Variants of a nanobody against a Bacillota PTS EIIB protein

The target is a PTS EIIB type-4 domain-containing protein from Bacillota.

Target sequence: MKNVFVRIDDRLLHGQVVVSWIPYLRAKEVVIADDEYANDEFISELIKSSGPEGVIVHVKTIDETAAYLSDDNQNKILVLLRSIEGIKKLIKKTKISSINIGGVGAAQGRKRYYNSIHLSDDELNILNDIANDNIYVEIRILPKDKAIIIKGN

Starting nanobody, numbered sequentially along the chain: EVQLVESGGGLVKPGGSLRLSCAASGFTFSDYLMAWFRQAPGKEREFVSAINPSGKTNYVDSVKGRFTISRDNAKNSLYLQMNSLRAEDTAVYYCAASDSYIPVEGLIQYWGQGTLVTVSS

Folding the sequences together gives this model.
């Protein structure tokens, strides 16, 4: 997975991603990994057409994403998921070495954790479990920001 | 406070034209995706067109070639030029804004109040 960067961002493909992360990573492909959107043909087409020039945007289910990432990839790929629950499903199906938490907004049952990042107790437990499995988990909103590392328990 | 105020709706004959406007305030307009959605009586709200901050546009197939979305960042304004109008274009048209580049209803942050377009003989 040398060419894969996995980010949780509840707004998926937005300005910080387009103008900061995609260029920073030199990503040639973006995979929107989302079962709901991937199973809606109209929404999938809207999402595929939303990316910047020179970048291919895919919309895939979690299973399709795992299969796609398991192949040898020559391009740098940014994988975006809307939720921590989605990443839990993805890591069960393919090896992921690192996870970036970039967008998890306020919602019922969540507490402010760091800056704009809000997490429920269940979500934090999931992230700690992931970190306990030797996966690097960071909160970093922009590439230039200092990472806050979730080390597990 | 964010406001999106639509105008330009009205009654028009089939084959006619209308231009909708949306005045925006309370956010950095040039950083946002802007979109039009519409809701016909008894139907769910549906995507019509979007224009992202880079100027890239999308349209639902049923309006391609007839509708043109545009934005004027200096005036914080979004427009929809609607030509060759048909009875099935009758709906309330909503201005929408999001900091996401994905124009899916669930990712829209701000909605206008809507402006009614009626296409009838």
């Amino acid at each position: 997975m040398k060419n894969v960067f996995v980010r949780i961002d509840d707004r998926l493909l937005h300005g910080q991603v387009v103008v900061s992360w995609i260029p920073y990573l030199r990503a040639k492909e973006v995979v929107i990994a989302d079962d709901e959107y991937a199973n809606d043909e109209f929404i999938s087409e809207l999402i595929k057409s939303s990316g910047p020039e020179g970048v291919i945007v895919h919309v895939k289910t979690i299973d399709e994403t795992a299969a796609y990432l398991s192949d040898d990839n020559q391009n740098k790929i940014l994988v975006l998921l809307r939720s921590i629950e989605g990443i839990k499903k993805l890591i069960k199906k393919t090896k992921i070495s690192s996870i970036n938490i970039g967008g998890v907004g306020a919602a019922q049952g969540r507490k402010r954790y760091y800056n704009s990042i809000h997490l429920s107790d269940d979500e934090l437990n999931i992230l700690n479990d992931i970190a306990n499995d030797n996966i690097y988990v960071e909160i970093r909103i922009l590439p230039k920001d200092k990472a806050i590392i979730i080390k597990g328990n | 406070e964010v406001q999106l105020v639509e105008s330009g709706g009205g009654l028009v004959k089939p084959g006619g034209s209308l231009r909708l406007s949306c005045a925006a305030s309370g956010f950095t307009f040039s950083d946002y995706l802007m979109a039009w959605f519409r809701q016909a009586p008894g139907k769910e709200r549906e995507f019509v067109s979007a224009i992202n901050p880079s100027g890239k546009t999308n349209y639902v197939d049923s309006v391609k070639g007839r509708f043109t979305i545009s934005r004027d960042n200096a005036k914080n304004s979004l427009y929809l030029q609607m030509n060759s109008l048909r009875a099935e274009d009758t709906a309330v048209y909503y201005c929408a804004a999001s900091d996401s580049y994905i124009p899916v209803e669930g990712l829209i942050q701000y909605w206008g109040q809507g402006t009614l377009v009626t296409v009838s003989s």

All structures and outcomes are computational predictions, assessed at the binding interface rather than measured.

The first design combines Asn52→Ser, Tyr101→Phe and Pro103→Ser, and its predicted interface is far worse than that of the starting nanobody, which remains the incumbent. Before the edits, binder Tyr101 lies against target His14, Gly15 and Val18, Pro103 rests on target Leu46, and Asn52 grazes target Ser50. Losing the proline may loosen the binder's CDR3 loop, but the variant has no reliable pose and the edits cannot be separated.

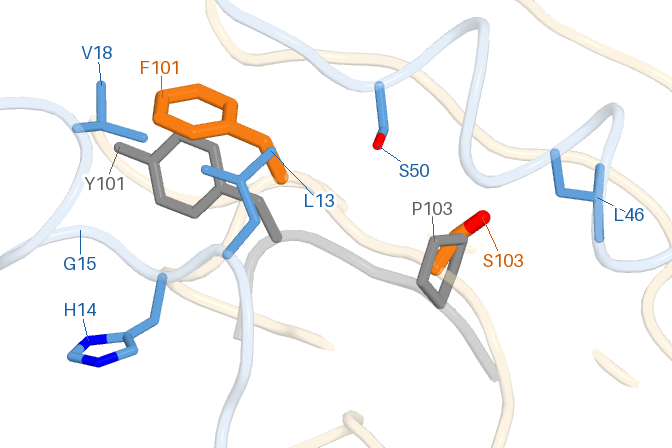
Tyr101→Phe and Pro103→Ser, with old side chains in gray, new ones in orange, and target Leu13, His14, Gly15, Val18, Leu46 and Ser50 in blue. These views use one predicted model apiece and draw its polar contacts as dashes; a bond that most other predictions lack is treated as absent in the text.

The Asp99→Glu and Gln109→Asp variant outperforms the incumbent in predicted binding. Binder Glu99 keeps the salt bridge that aspartate makes with target Arg11, while position 109, previously without a steady contact, adds another to the same arginine. Two carboxylates plausibly hold this positive side chain better than one. Both edits are carried forward.

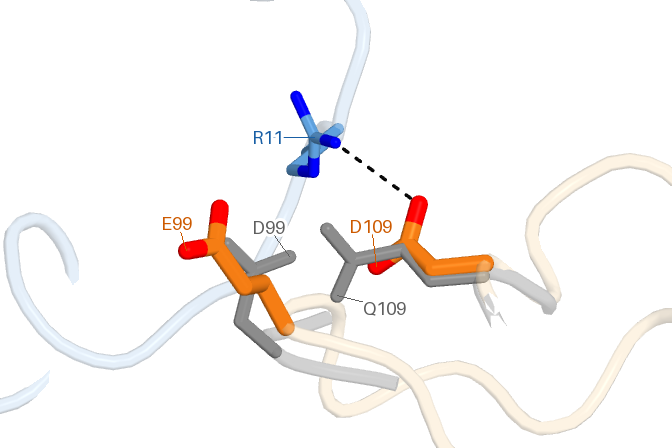
Asp99→Glu and Gln109→Asp beside target Arg11.

Together, Ser100→Leu, Ile102→Trp and Pro103→Tyr sharply reduce predicted affinity. In the incumbent, Ser100 hydrogen-bonds to the target backbone at Arg11 and Leu13, and Ile102 fits against target Leu12, Leu13 and Ile47. The variant cannot be placed with confidence. Leucine has no hydroxyl for those bonds, and three larger side chains may crowd a closely fitted loop.

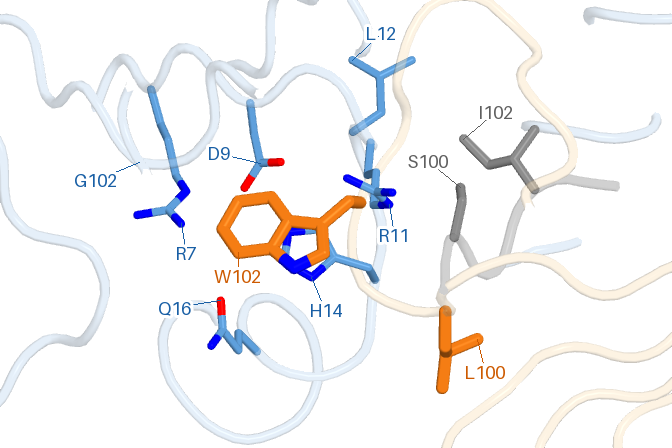
Ile102→Trp and Ser100→Leu, laid onto the incumbent's pose near target Arg11, Leu12, His14 and Gln16.

Once Glu99→Trp, Ser100→Trp and Ile102→Asn are introduced, the nanobody is expected to bind much more weakly. No dependable pose emerges. The edits remove an acidic partner of target Arg11, the hydroxyl that bonds to the target backbone, and a hydrophobic side chain facing target Leu12, Leu13 and Ile47. Any of these losses could contribute.

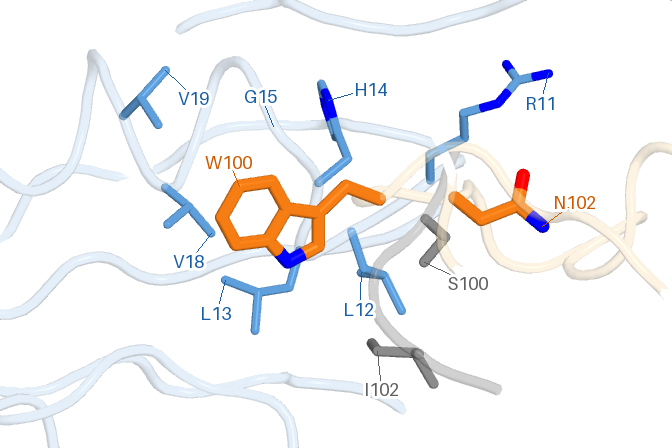
Ser100→Trp and Ile102→Asn, laid onto the incumbent's pose near target Arg11, Leu12, Leu13 and His14.

With Ser100→Pro and Val104→Trp, the computed interface is far worse than that of the incumbent. Proline cannot reproduce the serine's hydrogen bonds and restricts the loop backbone, while tryptophan may be too large for the valine's place against target Tyr37 and Ile43. Both explanations rest on the old contacts, since the variant's placement is uncertain.

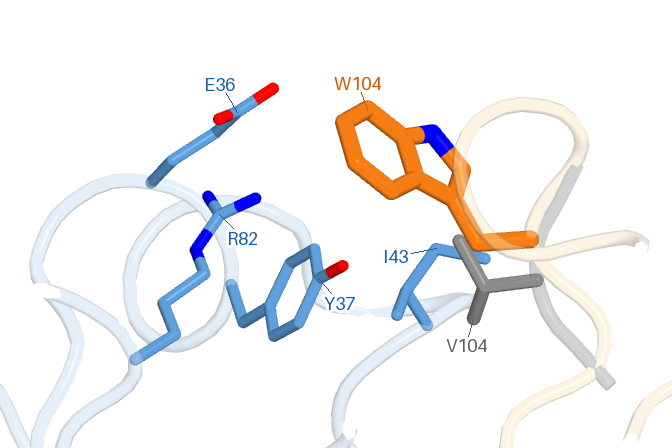
Val104→Trp among target Glu36, Tyr37, Ile43 and Arg82.

The design carrying Asn58→Leu, Tyr101→Trp and Leu107→Met surpasses the incumbent in modelled binding. Binder Leu58 trades a hydrogen bond with target Ser49 for packing, and Trp101 keeps the main-chain bond to target Leu13 and contact with His14 and Val18. Where binder Leu107 touches only target Tyr37, methionine also reaches Arg11, Leu12 and Arg82, with a backbone hydrogen bond to Arg11. This broader contact may outweigh the packing that binder Glu99 loses against that arginine, although no edit is tested alone. All three are carried forward.

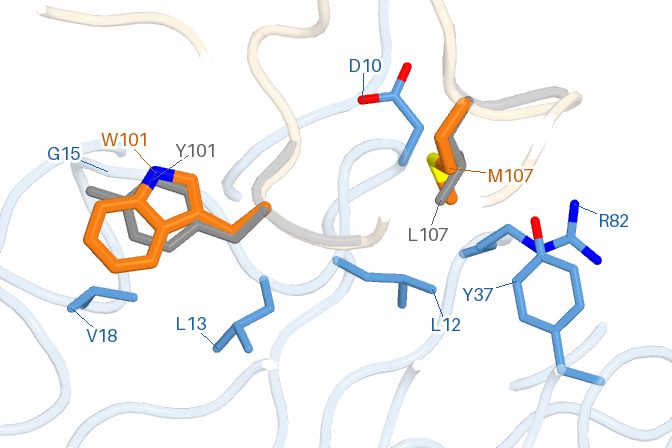
Tyr101→Trp and Leu107→Met with target Leu12, Leu13, Val18, Tyr37 and Arg82.

The Met107→Ile edit enhances predicted affinity and enters the incumbent. Isoleucine touches less of the target, keeping only its packing against Arg11 and Tyr37. Elsewhere, binder Glu99 gains a hydrogen bond and packing with target His14 and a main-chain bond with Gly15, while binder Trp101 loses contact with that histidine. The branched, less flexible side chain may help the loop settle into a better arrangement.

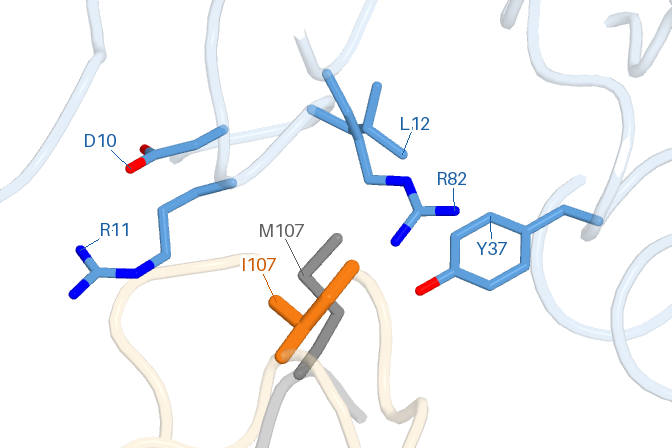
Met107→Ile with target Asp10, Arg11, Leu12, Tyr37 and Arg82.

With Ser100→Asp and Asp109→Tyr in place, the nanobody becomes a far weaker binder in the prediction. Tyrosine cannot keep the salt bridge to target Arg11, and aspartate puts a charge where the serine hydroxyl meets that residue's backbone. An acid at binder position 100 apparently does not make up for these losses, though there is no trustworthy pose to show why.

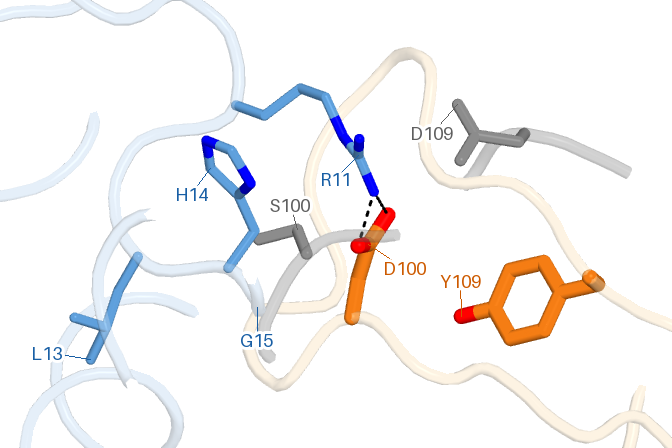
Ser100→Asp and Asp109→Tyr near target Arg11, Leu13, His14 and Gly15.

For Ile107→Glu, the predicted interface is much poorer than that of the incumbent. The new contacts alone do not explain this, since glutamate forms salt bridges with target Arg11 and Arg82 and a hydrogen bond with Tyr37. However, the isoleucine's packing disappears, and binder Glu99 loses its hold on target His14 and Gly15. Stripping water from another carboxylate may cost more than the added bonds return.

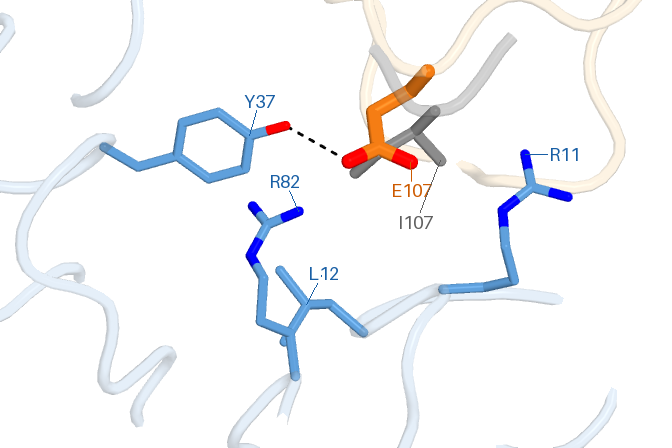
Ile107→Glu with target Arg11, Leu12, Tyr37 and Arg82.

The Asn52→Asp, Glu99→Asp and Val104→Pro variant falls far below the incumbent in computed binding. Its position on the target is unresolved. A shorter acid at binder position 99 may fail to reach both target Arg11 and His14, and proline may distort the loop where valine meets target Tyr37, Ile43 and Ile47. Asp99 does form a salt bridge in the starting nanobody, which cautions against blaming it alone.

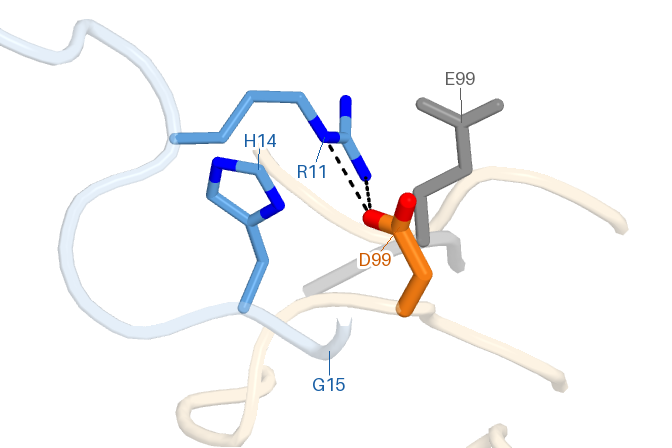
Glu99→Asp beside target Arg11, His14 and Gly15.

The paired edits Lys56→Thr and Trp101→Thr greatly lower predicted affinity. In the incumbent, Lys56 of the CDR2 loop hydrogen-bonds to the target backbone at Ser49 and Gly51, and Trp101 lies against target Val18 and Pro52. The variant yields no credible pose. Threonine probably has neither the lysine's reach nor enough surface to replace the ring.

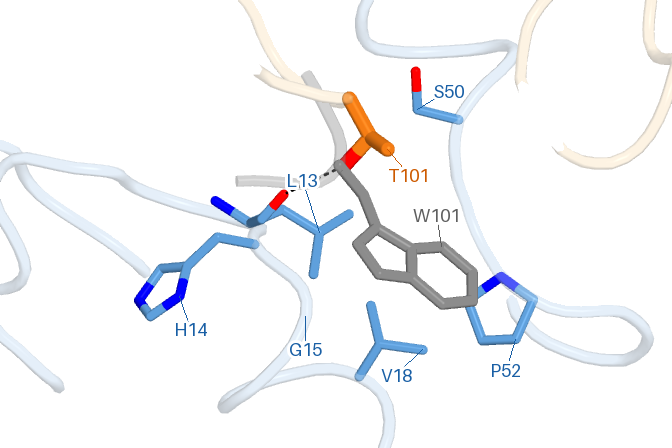
Trp101→Thr with target Leu13, His14, Val18 and Pro52.

Once Lys56→Ile is introduced alone, the nanobody is predicted to be a much weaker binder. Isoleucine only brushes target Ser49 and Gly51, and its side chain cannot donate hydrogen bonds to them. Binder Glu99 also loses its contacts with target His14 and Gly15, while binder Trp101 gains contacts with target His14 and Ser50. This single edit suggests that the lysine's amino group is an important anchor.

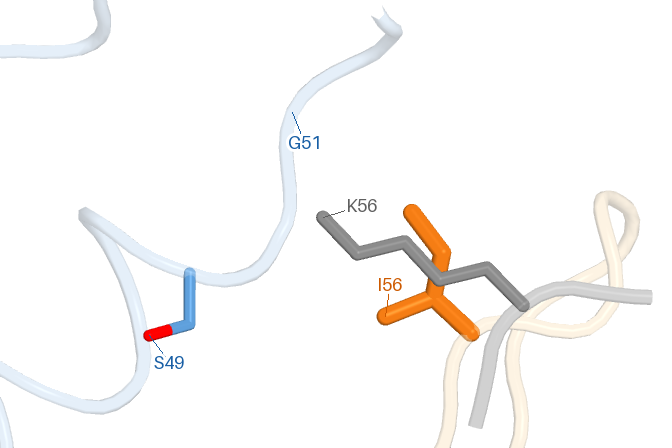
Lys56→Ile beside target Ser49 and Gly51.

The modelled interface for Asn52→Glu with Asp109→Tyr is far worse than that of the incumbent. Binder Glu52 gains a hydrogen bond to the backbone of target Gly51, but Tyr109 merely leans on target Arg11 where aspartate forms a salt bridge. Binder Glu99 also gives up target His14 and packs against Arg11. The lost charge pair is a plausible cause, consistent with the earlier design containing Tyr109, although neither isolates it.

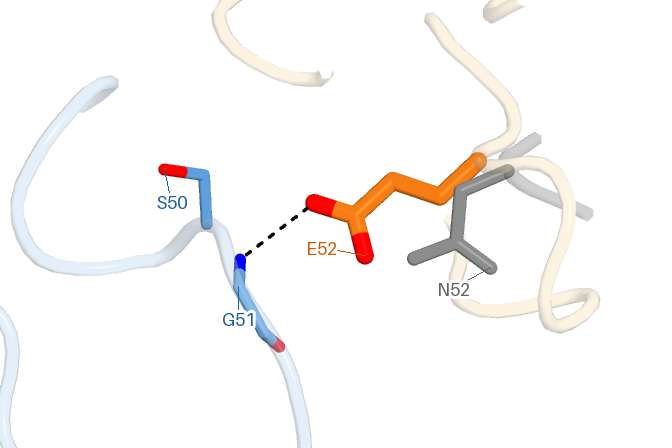
Asn52→Glu beside target Ser50 and Gly51.

The variant with Asn52→Ser, Glu99→Thr and Ile107→Asp underperforms the incumbent in predicted binding by a wide margin. Binder Ser52 makes no stable contact. Thr99 replaces the salt bridge to target Arg11 with a hydrogen bond and loses target His14. Binder Asp107 forms a backbone hydrogen bond with target Arg11 but lacks the isoleucine's packing there and on Tyr37. As with Ile107→Glu, an acid seems a poor substitute for nonpolar contact, though here the other edits may share the blame.

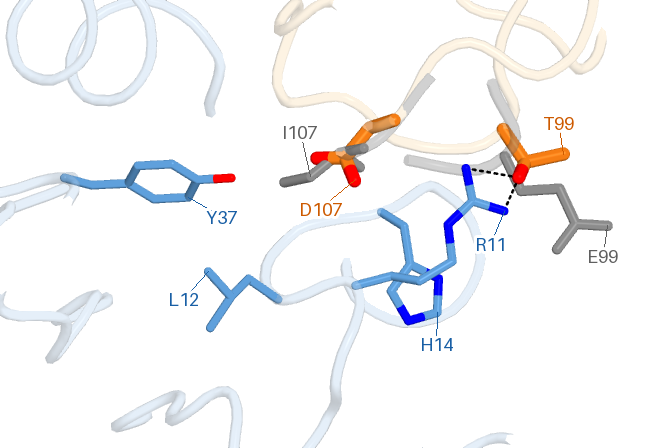
Glu99→Thr and Ile107→Asp with target Arg11, Leu12, His14 and Tyr37.

Combining Asn52→Thr, Leu58→Asn and Pro103→His strongly reduces expected affinity. No reliable pose is available to compare with the incumbent, where Leu58 contacts target Ser49 and Pro103 contacts target Leu46. Asn58 is accommodated in the starting nanobody, so the loss of the compact, rigid proline may matter more, but its effect is not isolated.

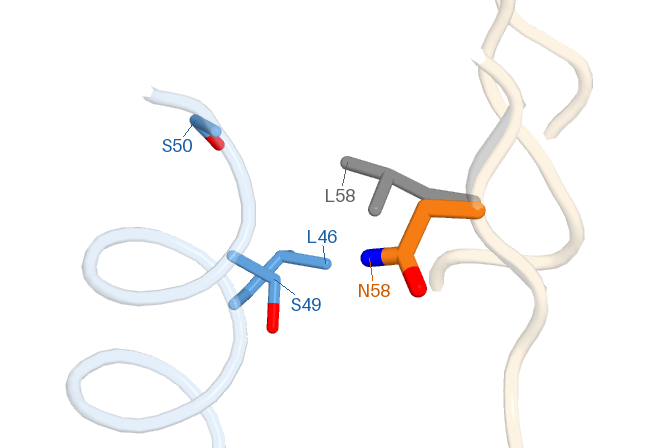
Leu58→Asn, laid onto the incumbent's pose near target Leu46, Ser49 and Ser50.

After Asn52→Tyr and Lys56→Gln, the nanobody is modelled as a far weaker binder. Binder Tyr52 makes fuller contact with target Ser50, but Gln56 bonds only to the backbone of target Ser49, losing Gly51. Binder Glu99 again parts from target His14. Neutral, shorter glutamine appears to replace lysine only in part, in line with the other edits at position 56.

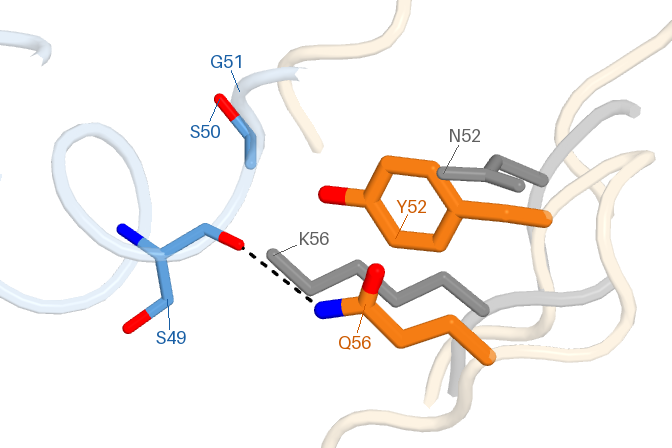
Lys56→Gln and Asn52→Tyr with target Ser49, Ser50 and Gly51.

The best design overall is the incumbent established by Met107→Ile. Relative to the start, it carries Asn58→Leu, Asp99→Glu, Tyr101→Trp, Leu107→Ile and Gln109→Asp. Its interface is confidently modelled, and its predicted binding is far better than that of the starting nanobody.

Final sequence: EVQLVESGGGLVKPGGSLRLSCAASGFTFSDYLMAWFRQAPGKEREFVSAINPSGKTLYVDSVKGRFTISRDNAKNSLYLQMNSLRAEDTAVYYCAASESWIPVEGIIDYWGQGTLVTVSS

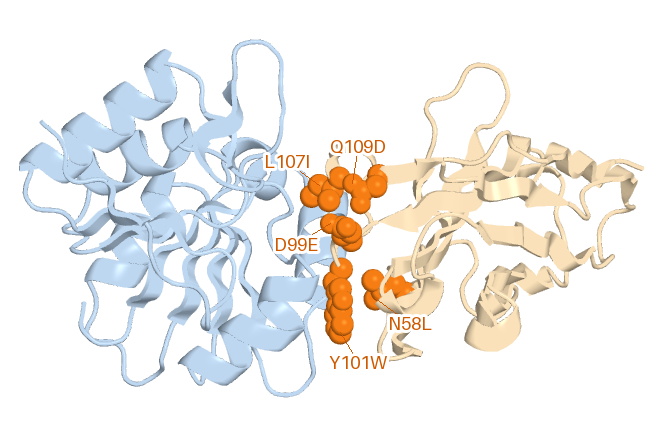
The whole final complex, with the target in pale blue, the binder in pale orange and side chains that differ from the start as orange spheres.

Against this target, the predictions favor a CDR3 that combines charge pairing with closely fitted nonpolar contact. Acids at binder positions 99 and 109 pair with target Arg11, and glutamate at 99 can also reach target His14. Position 107 does best with isoleucine against target Arg11 and Tyr37. The favored loop also has a small hydrogen-bonding serine at 100, tryptophan at 101 against target Val18 and Pro52, and compact hydrophobic residues at 102 to 104 facing target Leu12, Leu13, Tyr37, Ile43, Leu46 and Ile47. Outside this loop, binder Lys56 bonds to the target backbone at Ser49 and Gly51, and Leu58 rests on target Ser49. The binder's unedited framework residues Phe47 and Val60 cover target Phe42.

The predictions disfavor replacing binder Lys56 or placing an acid at 107, even one that adds salt bridges, and single edits support both points. On the weaker evidence of combined edits, they also disfavor removing the acids at 99 and 109, losing the ring at 101, or replacing Ser100 and the compact residues at 102 to 104 with bulkier, more polar or backbone-distorting alternatives.